# Fitting an antibody Fv to a viral helix-turn-helix protein

A surface that mixes oily and charged groups poses a chemical problem: a binder gains by covering the first, but pays for stripping water from the second. The site on this target, a viral helix-turn-helix DNA binding domain protein, was such a surface, with valine, isoleucine and leucine lying among glutamates across strands, loops and a helix. All the structures and binding outcomes described here were computed, and none was measured.

Target sequence: MSDHQRTLRTVAEANGWTRRVESPWSWWSESYVRETGGQSERIHLRWRQGRLTDVAAYNHIGVIVVPKRAKVREVRELLESARE

Starting antibody Fv: VH: EVQLVQSGAEVKKPGSSVKVSCKASGGRFRFSNFSWVRQAPGQGLEWMGVITPLFDATNYAQKFQGRVTITADESTSTAYMELSSLRSEDTAVYYCARDSLVVDLENSRTYWGQGTLVTVSS VL: NFMLTQPHSVSESPGKTVTISCTRSSGSIGDYSVQWYQQRPGSAPTTVIYDNSRRPSGVPDRFSGSIDSSSNSASLTISGLKTEDEADYYCQSYEPTEPVSVFGGGTKLTVL

The predicted pose of the binder on its target:
């Protein structure tokens, strides 16, 4: 597990996200889910050879963000965002 | 309070370009999607594309690919839509729309600007 | 990609109930949230339903939304119709694989 992956896991746990390990057949390596009032936010991450290669983010209104070149710091910012 | 204020109406000639601005106040600009949606006279809503400032990520409807450019300027909290090679059928009201990336139980709705009429005529 | 099909118009009398359908052409209606917007003449759209069935604060509880997986459709139901409900109504949903958002063609509601 890369230093970046470990860092994101620590940040996610500190900010109320629950980690899910995806099946070996999934395109995604892991996901993080955070629930607020029965509505969920979800972030999927794909790691290849220790590097973050893909990100998808979903929320309660179905907004999808699939950046071509997501960086670890941008994912960290989203994970650290305050719920209200 | 979330508000979106768009630039004023424009009259353009065929073949020219238009750039419409959408100034956001309230909420967190970086943690939002800004979509552009147009409506020709007497017609329905047509999605053009979106920007997500956090990731600097854009996605465009295939119909507008190559003619539309959506940008965001976090320092001024303003999103922009530029449409080039204008034709008469591009005459429409252009709306910006804002959705939050982060759940907000009190304000989990789409916020719309007032619309900008762009008229393309010779 | 996909289309959302709505009836062009519906009409009903004050006090009655109307249902506006929104049928998805491909992919499962239940996999991605459906929003409903009301647009009165000369105004920007406003949200009446988000996430299939939730109402923003300030929207009357006579507006409700639902999903039917068997017909691959969403529905907006307006009970106790009032004359101020006369407007155009649009459904909207998305697809992540070529991330696009799609509006239905719109339904003109007439209250007579």
């Amino acid at each position: 597990m890369s230093d970046h992956q470990r860092t994101l896991r620590t940040v996610a746990e500190a900010n109320g996200w629950t980690r899910r390990v995806e099946s070996p057949w999934s395109w995604w390596s892991e996901s993080y889910v955070r629930e607020t009032g029965g509505q969920s936010e979800r972030i999927h991450l794909r790691w290849r050879q220790g590097r973050l290669t893909d990100v998808a983010a979903y929320n309660h209104i179905g907004v999808i963000v699939v950046p071509k070149r997501a960086k670890v710091r941008e994912v960290r910012e989203l994970l650290e965002s305050a719920r209200e | 309070e979330v508000q979106l204020v768009q630039s004023g109406a424009e009259v353009k000639k065929p073949g020219s370009s238009v750039k419409v601005s959408c100034k956001a106040s309230g909420g967190r600009f970086r943690f939002s999607n800004f979509s552009w949606v147009r409506q020709a006279p007497g017609q329905g809503l047509e999605w053009m594309g979106v920007i997500t400032p956090l990731f600097d990520a854009t996605n465009y409807a295939q119909k507008f690919q190559g003619r539309v450019t959506i940008t965001a300027d976090e320092s001024t909290s303003t999103a922009y839509m530029e449409l080039s090679s204008l034709r008469s059928e591009d005459t429409a009201v252009y709306y910006c729309a804002r959705d939050s990336l982060v759940v907000d139980l009190e304000n989990s709705r789409t916020y719309w600007g007032q619309g900008t009429l762009v008229t393309v005529s010779s | 990609n996909f289309m959302l099909t709505q009836p062009h118009s519906v009409s009903e009398s004050p006090g009655k109930t109307v249902t506006i359908s929104c049928t998805r052409s491909s992919g499962s209606i239940g996999d991605y949230s459906v929003q409903w917007y009301q647009q009165r003449p000369g105004s920007a759209p406003t949200t009446v339903i988000y996430d299939n069935s939730r109402r923003p604060s300030g929207v009357p509880d006579r507006f409700s939304g639902s999903i039917d997986s068997s017909s691959n459709s969403a529905s907006l139901t307006i009970s106790g119709l009032k004359t101020e409900d006369e407007a155009d109504y649009y459904c909207q949903s998305y697809e992540p694989t070529e991330p696009v958002s799609v509006f239905g063609g719109g339904t003109k509601l007439t209250v007579l």

Antibody residues carry HC for the heavy chain or LC for the light chain, and residues without a prefix belong to the target. Numbering runs sequentially along each chain. Each design was built on the best design so far and compared with it, beginning with the starting Fv.

## 1. HC V103K

With HC V103K, the modelled interaction became much weaker. The valine, in CDR-H3, had rested against target T36, Q39, E41 and H60. Lysine kept the backbone hydrogen bond to E41 but traded that packing for contact with R83, and the antibody shifted. Despite the nearby glutamate, a long, positive side chain seemed a poor fit.

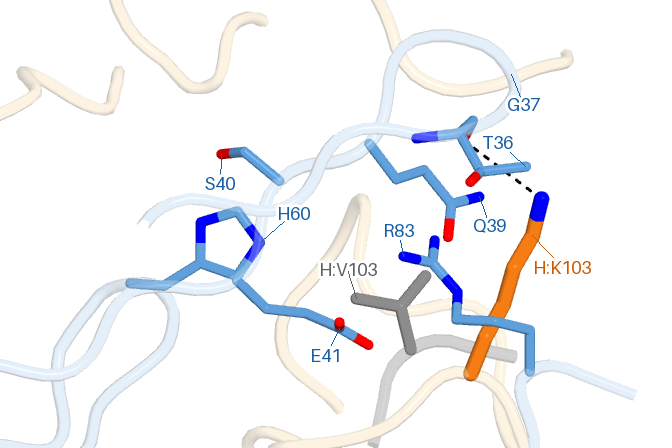
HC V103K near target T36, Q39, E41, H60 and R83, with the old side chain gray, the new one orange and target residues blue. These views use one predicted model apiece and draw its polar contacts as dashes; the description keeps to bonds found in a majority of the models.

## 2. HC N33P/HC L54D

The pair HC N33P/HC L54D greatly weakened the modelled interaction. The CDR-H1 asparagine had touched V63, and the CDR-H2 leucine had covered E74, E77 and L78 on the target helix. No reliable binding arrangement emerged. Aspartate may have repelled the glutamates, or proline may have distorted its loop.

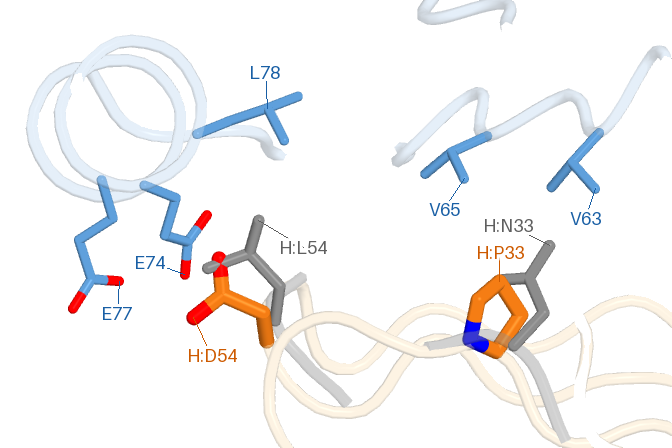
HC N33P/HC L54D laid onto the earlier design's pose, beside target V63, V65, E74, E77 and L78.

## 3. HC R28T/HC F31L

HC R28T/HC F31L left the modelled interaction about the same and was not kept. In CDR-H1, threonine lost the arginine's hydrogen bond to the A82 backbone. Leucine still reached S81 but missed E77 and L78, which phenylalanine had covered. These losses did not explain the unchanged result.

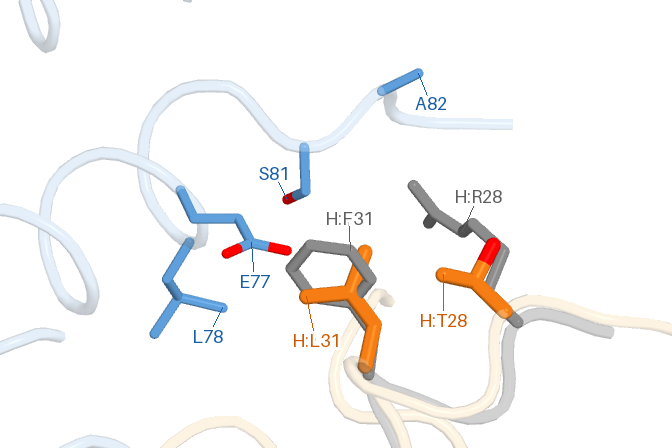
HC R28T/HC F31L beside target E77, L78, S81 and A82.

## 4. HC V103L

After HC V103L, the modelled interaction was essentially unchanged, so valine stayed. Leucine preserved the packing against T36, Q39, E41 and H60 and added a backbone hydrogen bond with E84. Set beside the lysine result, this suggested room for a larger side chain if it remained nonpolar.

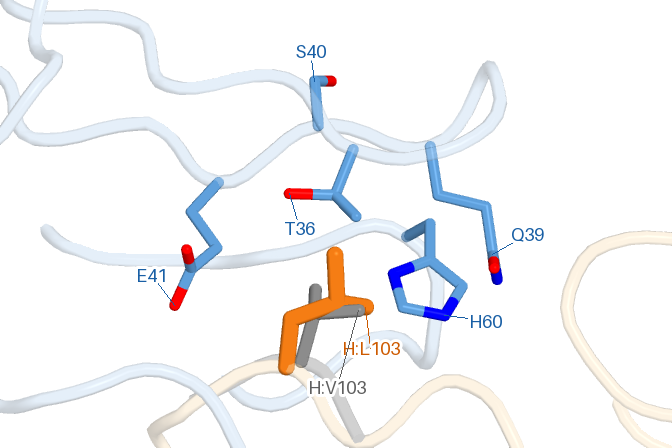
HC V103L among target T36, Q39, E41 and H60.

## 5. HC L54N

The replacement HC L54N made the modelled interaction far weaker. Asparagine formed a hydrogen bond to the E74 backbone but gave up leucine's packing along E74, E77 and L78. The two side chains are similar in size, so polarity was the likely problem. Even an acidic helix offers nonpolar surface, here L78 and the carbon stems of the glutamates.

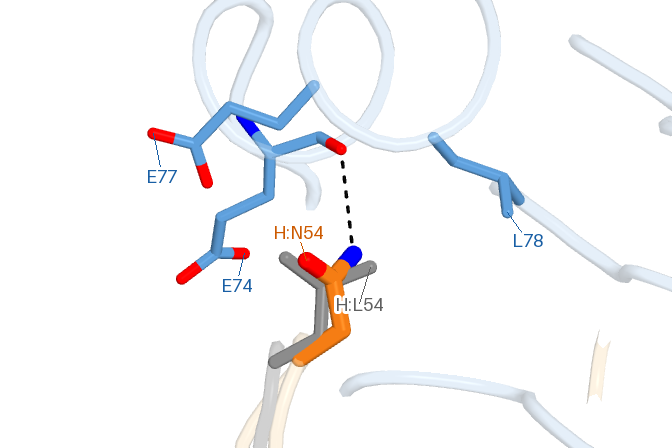
HC L54N beside target E74, E77 and L78.

## 6. HC R30Y/LC Y50N

Combining HC R30Y/LC Y50N sharply weakened the modelled interaction. The CDR-H1 arginine had made a salt bridge with E77, while the framework tyrosine had lain against H60 and I61. The variant could not be placed on the target with confidence. Losing the charge, the ring or both could have been responsible.

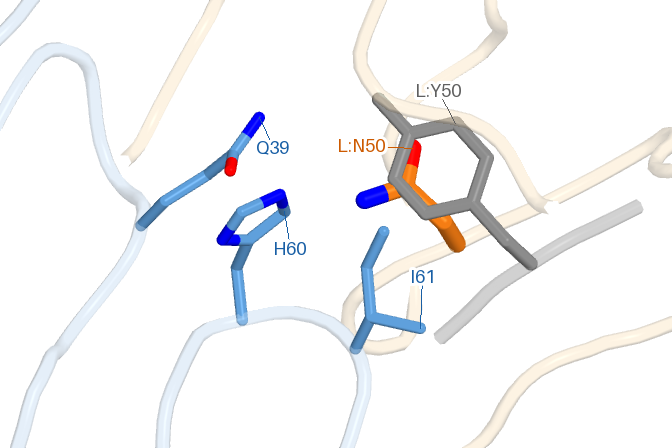
LC Y50N near target Q39, H60 and I61.

## 7. HC T52Y/HC V102Q

HC T52Y/HC V102Q gave a weaker modelled interaction. In CDR-H2, tyrosine touched V65 just as threonine had. In CDR-H3, where valine had only grazed the target, glutamine formed a hydrogen bond to the A82 backbone. The contacts offered no clear reason for the decline.

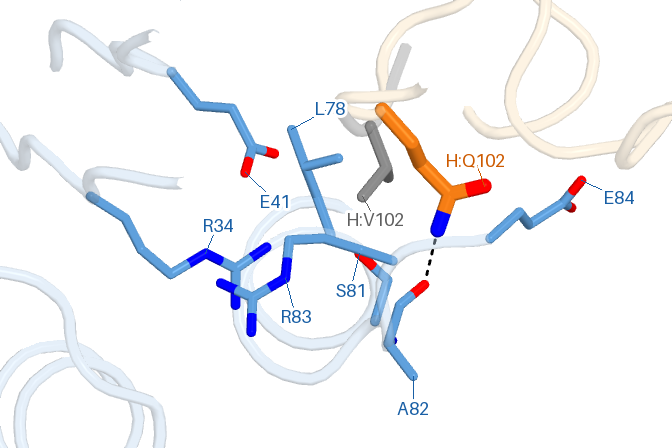
HC V102Q near target R34, E41, L78, S81 and A82.

## 8. HC D104T

With HC D104T, the modelled interaction grew stronger, and this became the best design so far. The CDR-H3 aspartate had made only glancing contact with H60 and E84, whereas threonine settled against E84. A neutral side chain plausibly approached that glutamate more easily than a negative one.

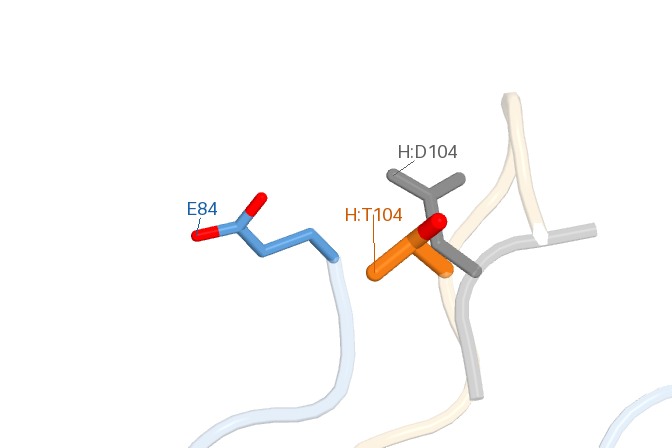
HC D104T beside target E84.

## 9. HC N33I/LC S101Y

HC N33I/LC S101Y strengthened the modelled interaction, and both replacements were carried forward. The CDR-L3 serine had made no lasting contact, but tyrosine reached G62 and V63 and hydrogen-bonded to the V63 backbone. The isoleucine only brushed N59, V63 and I64, where asparagine had packed against V63. More nonpolar surface may have suited this hydrophobic strand, though neither replacement was tested alone.

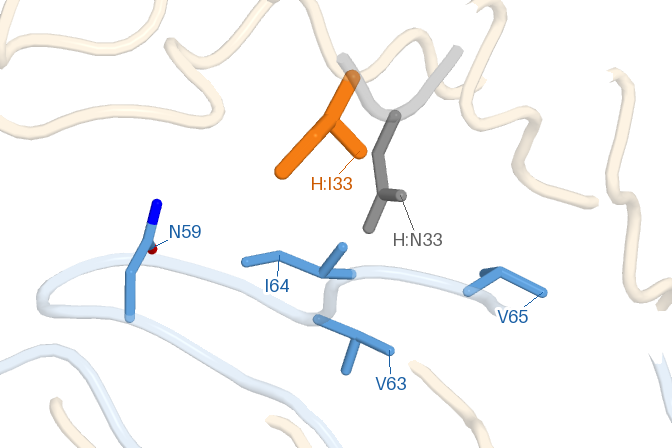
HC N33I near target N59, V63, I64 and V65.

## 10. HC A57R/LC V100L

Under HC A57R/LC V100L, the modelled interaction weakened greatly. The CDR-H2 alanine had fitted against V65, V66 and P67. Arginine extended to P67 and K68 and hydrogen-bonded to the V66 backbone, while nearby HC F55 exchanged contact with L78 for V65. Neither residue at LC position 100 engaged the target steadily. Crowding or a positive charge near K68 could have contributed.

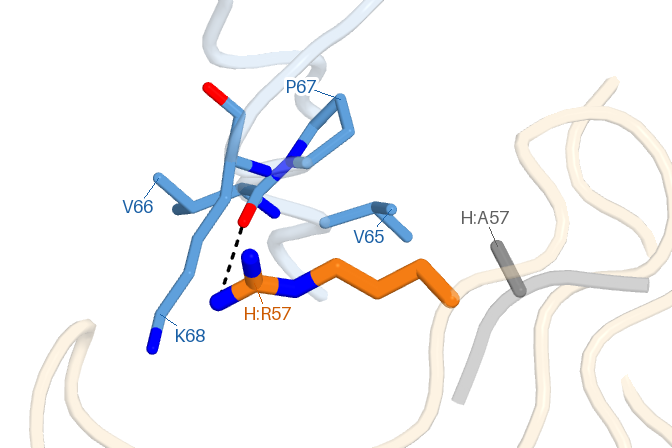
HC A57R beside target V65, V66, P67 and K68.

## 11. HC A57L/LC D31F

HC A57L/LC D31F also produced a much weaker modelled interaction. Leucine touched K68 in place of alanine's partners, and HC F55 again left L78. In CDR-L1, phenylalanine lost the aspartate's faint contact with Y58. Because leucine is neutral, bulk was a more plausible link to the previous result than charge, although the light-chain replacement could also have mattered.

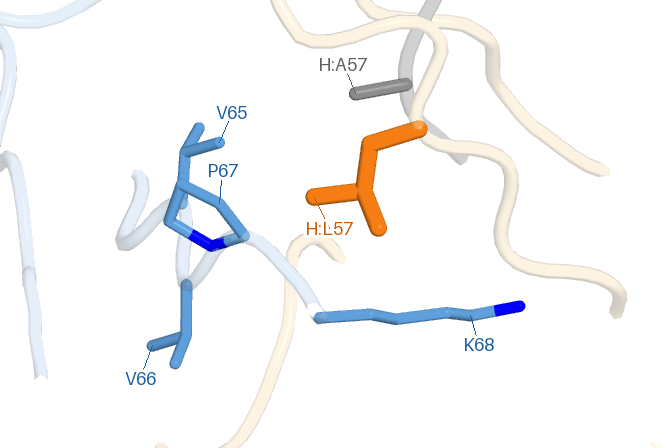
HC A57L beside target V65, V66, P67 and K68.

## 12. HC A57W/LC Q35N

With HC A57W/LC Q35N, the modelled interaction got weaker. Tryptophan retained contact with V65, V66 and P67 and added a hydrogen bond to the V66 backbone. In CDR-L1, shortening glutamine to asparagine removed packing against I61. Either that lost reach or the bulk of tryptophan might have outweighed the new bond.

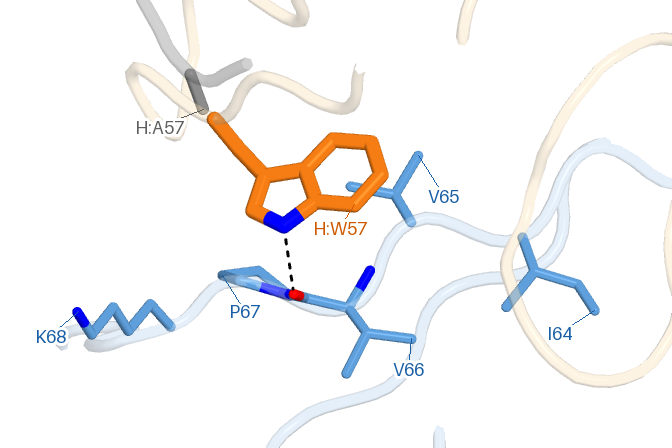
HC A57W along target I64, V65, V66, P67 and K68.

## 13. HC I33V/HC S108N

HC I33V/HC S108N made little difference to the modelled interaction, and neither was retained. Valine packed against V63, which isoleucine had only skimmed, and the CDR-H3 asparagine lay against H60 as serine had. Each replacement preserved the general character of its position, which probably explained the tolerance.

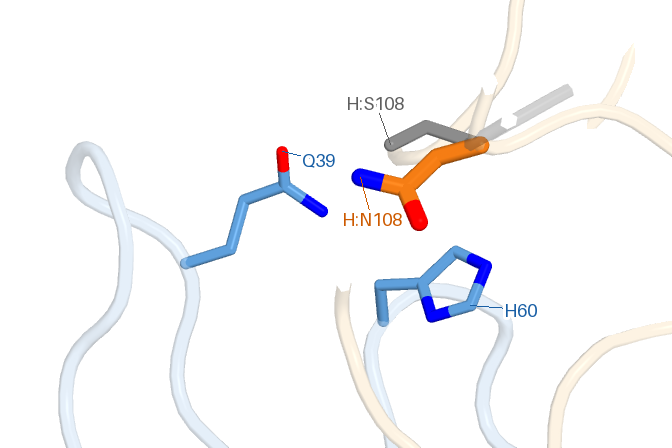
HC S108N near target Q39 and H60.

## 14. HC V103N/LC E95G

The pair HC V103N/LC E95G weakened the modelled interaction. Asparagine made hydrogen bonds with S40, E41 and H60, but lost valine's packing against Q39 and its backbone bond with E84. LC position 95, in CDR-L3, scarcely met V63 before or after. The result fitted a nonpolar preference at HC position 103, since new hydrogen bonds must repay those lost to water, but glycine could also have loosened its loop.

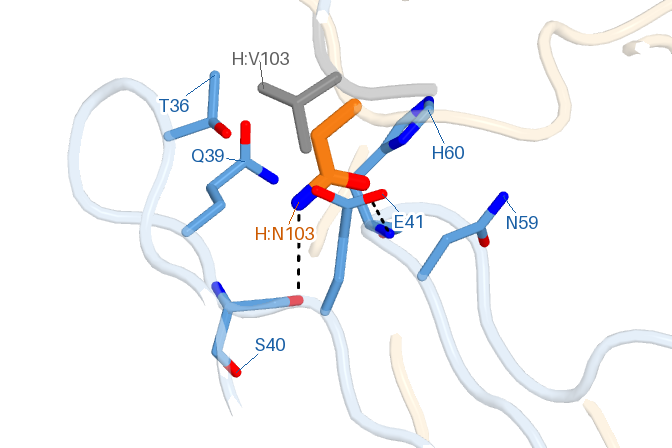
HC V103N among target T36, Q39, S40, E41 and H60.

## 15. HC T104D/LC Y94S

HC T104D/LC Y94S made the modelled interaction stronger, giving a new best design so far. The first replacement restored the starting aspartate, close to the like charge of E84. The second removed a CDR-L3 tyrosine that had covered Y58, I61, G62 and V63 and hydrogen-bonded to the N59 backbone, leaving a serine that hardly reached the target.

Those local changes did not explain the gain. Elsewhere, however, HC I33 gained packing against N59 and V65, and HC F55 exchanged L78 for V65. The interface may have settled better around the strand. Since threonine had been favored when tested alone, this paired result was no evidence that aspartate itself helped.

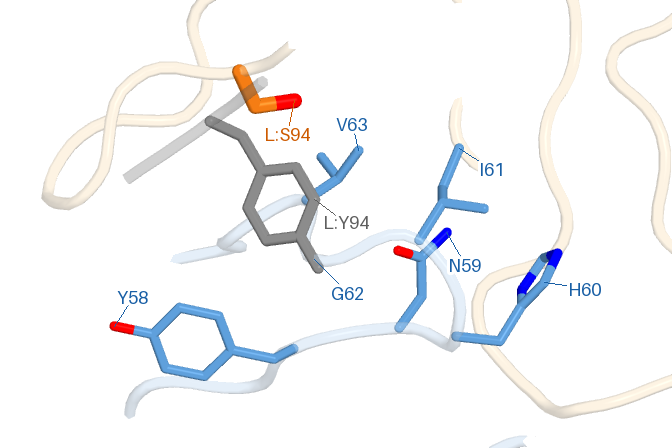
LC Y94S beside target Y58, N59, I61, G62 and V63.

## 16. HC F31L/HC V102R

After HC F31L/HC V102R, the modelled interaction was weaker. Leucine again lost phenylalanine's contacts with E77 and L78. Where valine had simply rested on S81, arginine formed a salt bridge with E41 and hydrogen bonds to L78 and S81, but also approached the positive R34. Repulsion or the cost of burying a large polar group may have offset those bonds, though the two replacements were not separated.

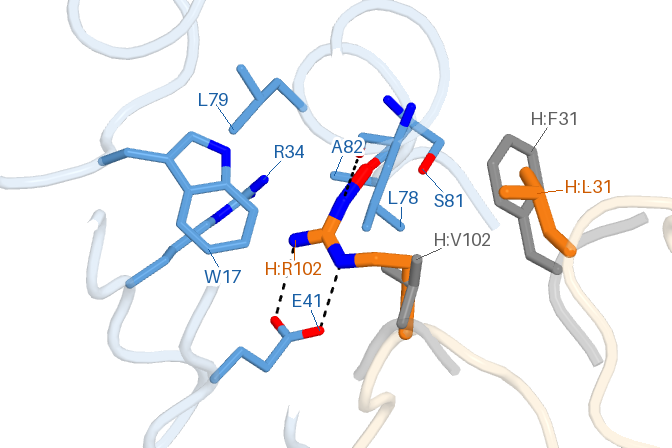
HC F31L/HC V102R near target R34, E41, L78 and S81.

## 17. HC F55I

HC F55I left the modelled interaction far weaker. Isoleucine touched the same residues as the CDR-H2 phenylalanine: V65, P67 and E74. Farther away, HC I33 lost contact with N59, and HC L105 with G37 and E84. The flat ring probably filled the space between strand and helix in a way that a smaller, branched side chain could not.

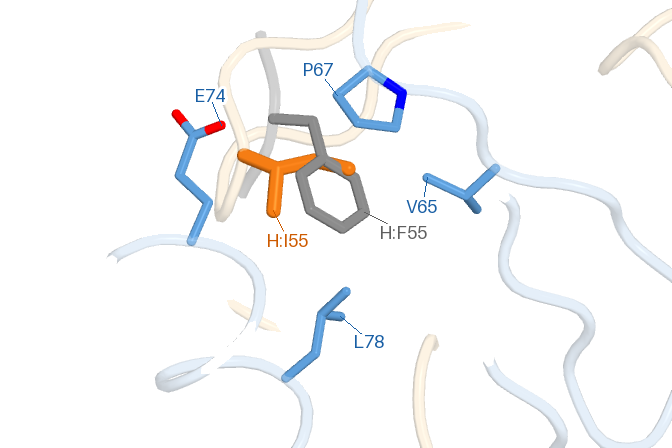
HC F55I among target V65, P67, E74 and L78.

## The resulting antibody

Design 15 was the best overall, with a modelled interaction far stronger than that of the starting Fv. It carried HC N33I/LC Y94S/LC S101Y, with HC position 104 back at aspartate.

Final sequence: VH: EVQLVQSGAEVKKPGSSVKVSCKASGGRFRFSIFSWVRQAPGQGLEWMGVITPLFDATNYAQKFQGRVTITADESTSTAYMELSSLRSEDTAVYYCARDSLVVDLENSRTYWGQGTLVTVSS VL: NFMLTQPHSVSESPGKTVTISCTRSSGSIGDYSVQWYQQRPGSAPTTVIYDNSRRPSGVPDRFSGSIDSSSNSASLTISGLKTEDEADYYCQSSEPTEPVYVFGGGTKLTVL

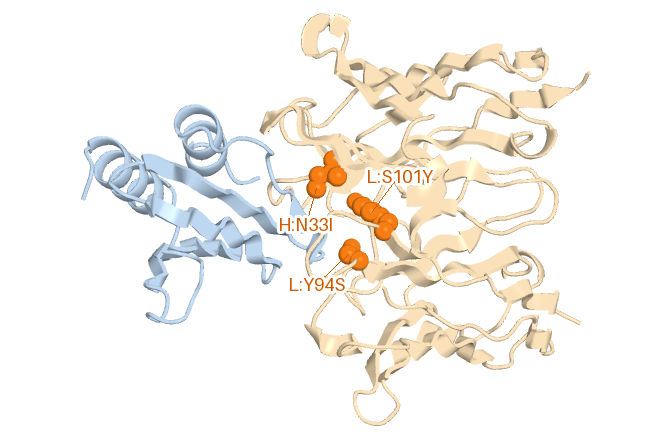
The final complex, with the target pale blue, the antibody pale orange and the side chains of HC N33I/LC Y94S/LC S101Y as orange spheres.

## What this target wants from a binder

Along the target helix, the predictions favored nonpolar cover. The clearest cases were leucine at HC 54 and an aromatic ring at HC 55, while HC R30 supplied a salt bridge to E77. Against T36, Q39 and E41, they favored an aliphatic side chain at HC 103, either valine or leucine.

Around the V63 strand, the favored combination was isoleucine at HC 33, tyrosine at LC 101 and a small serine at LC 94, with LC Q35 and LC Y50 retained against I61 and H60. Alanine at HC 57 and valine at HC 102 also fared better than larger residues. All of these preferences came from paired replacements and were therefore less certain. Beside E84, neutral threonine at HC 104 helped when tested alone, although the best design did without it.

The predictions argued against a polar residue at HC 54, lysine at HC 103, loss of the ring at HC 55 and, more tentatively, added bulk at HC 57 or HC 102. Designs with new hydrogen bonds, or even a new salt bridge, repeatedly had weaker modelled interactions, so such bonds appeared to be poor substitutes for a close nonpolar fit.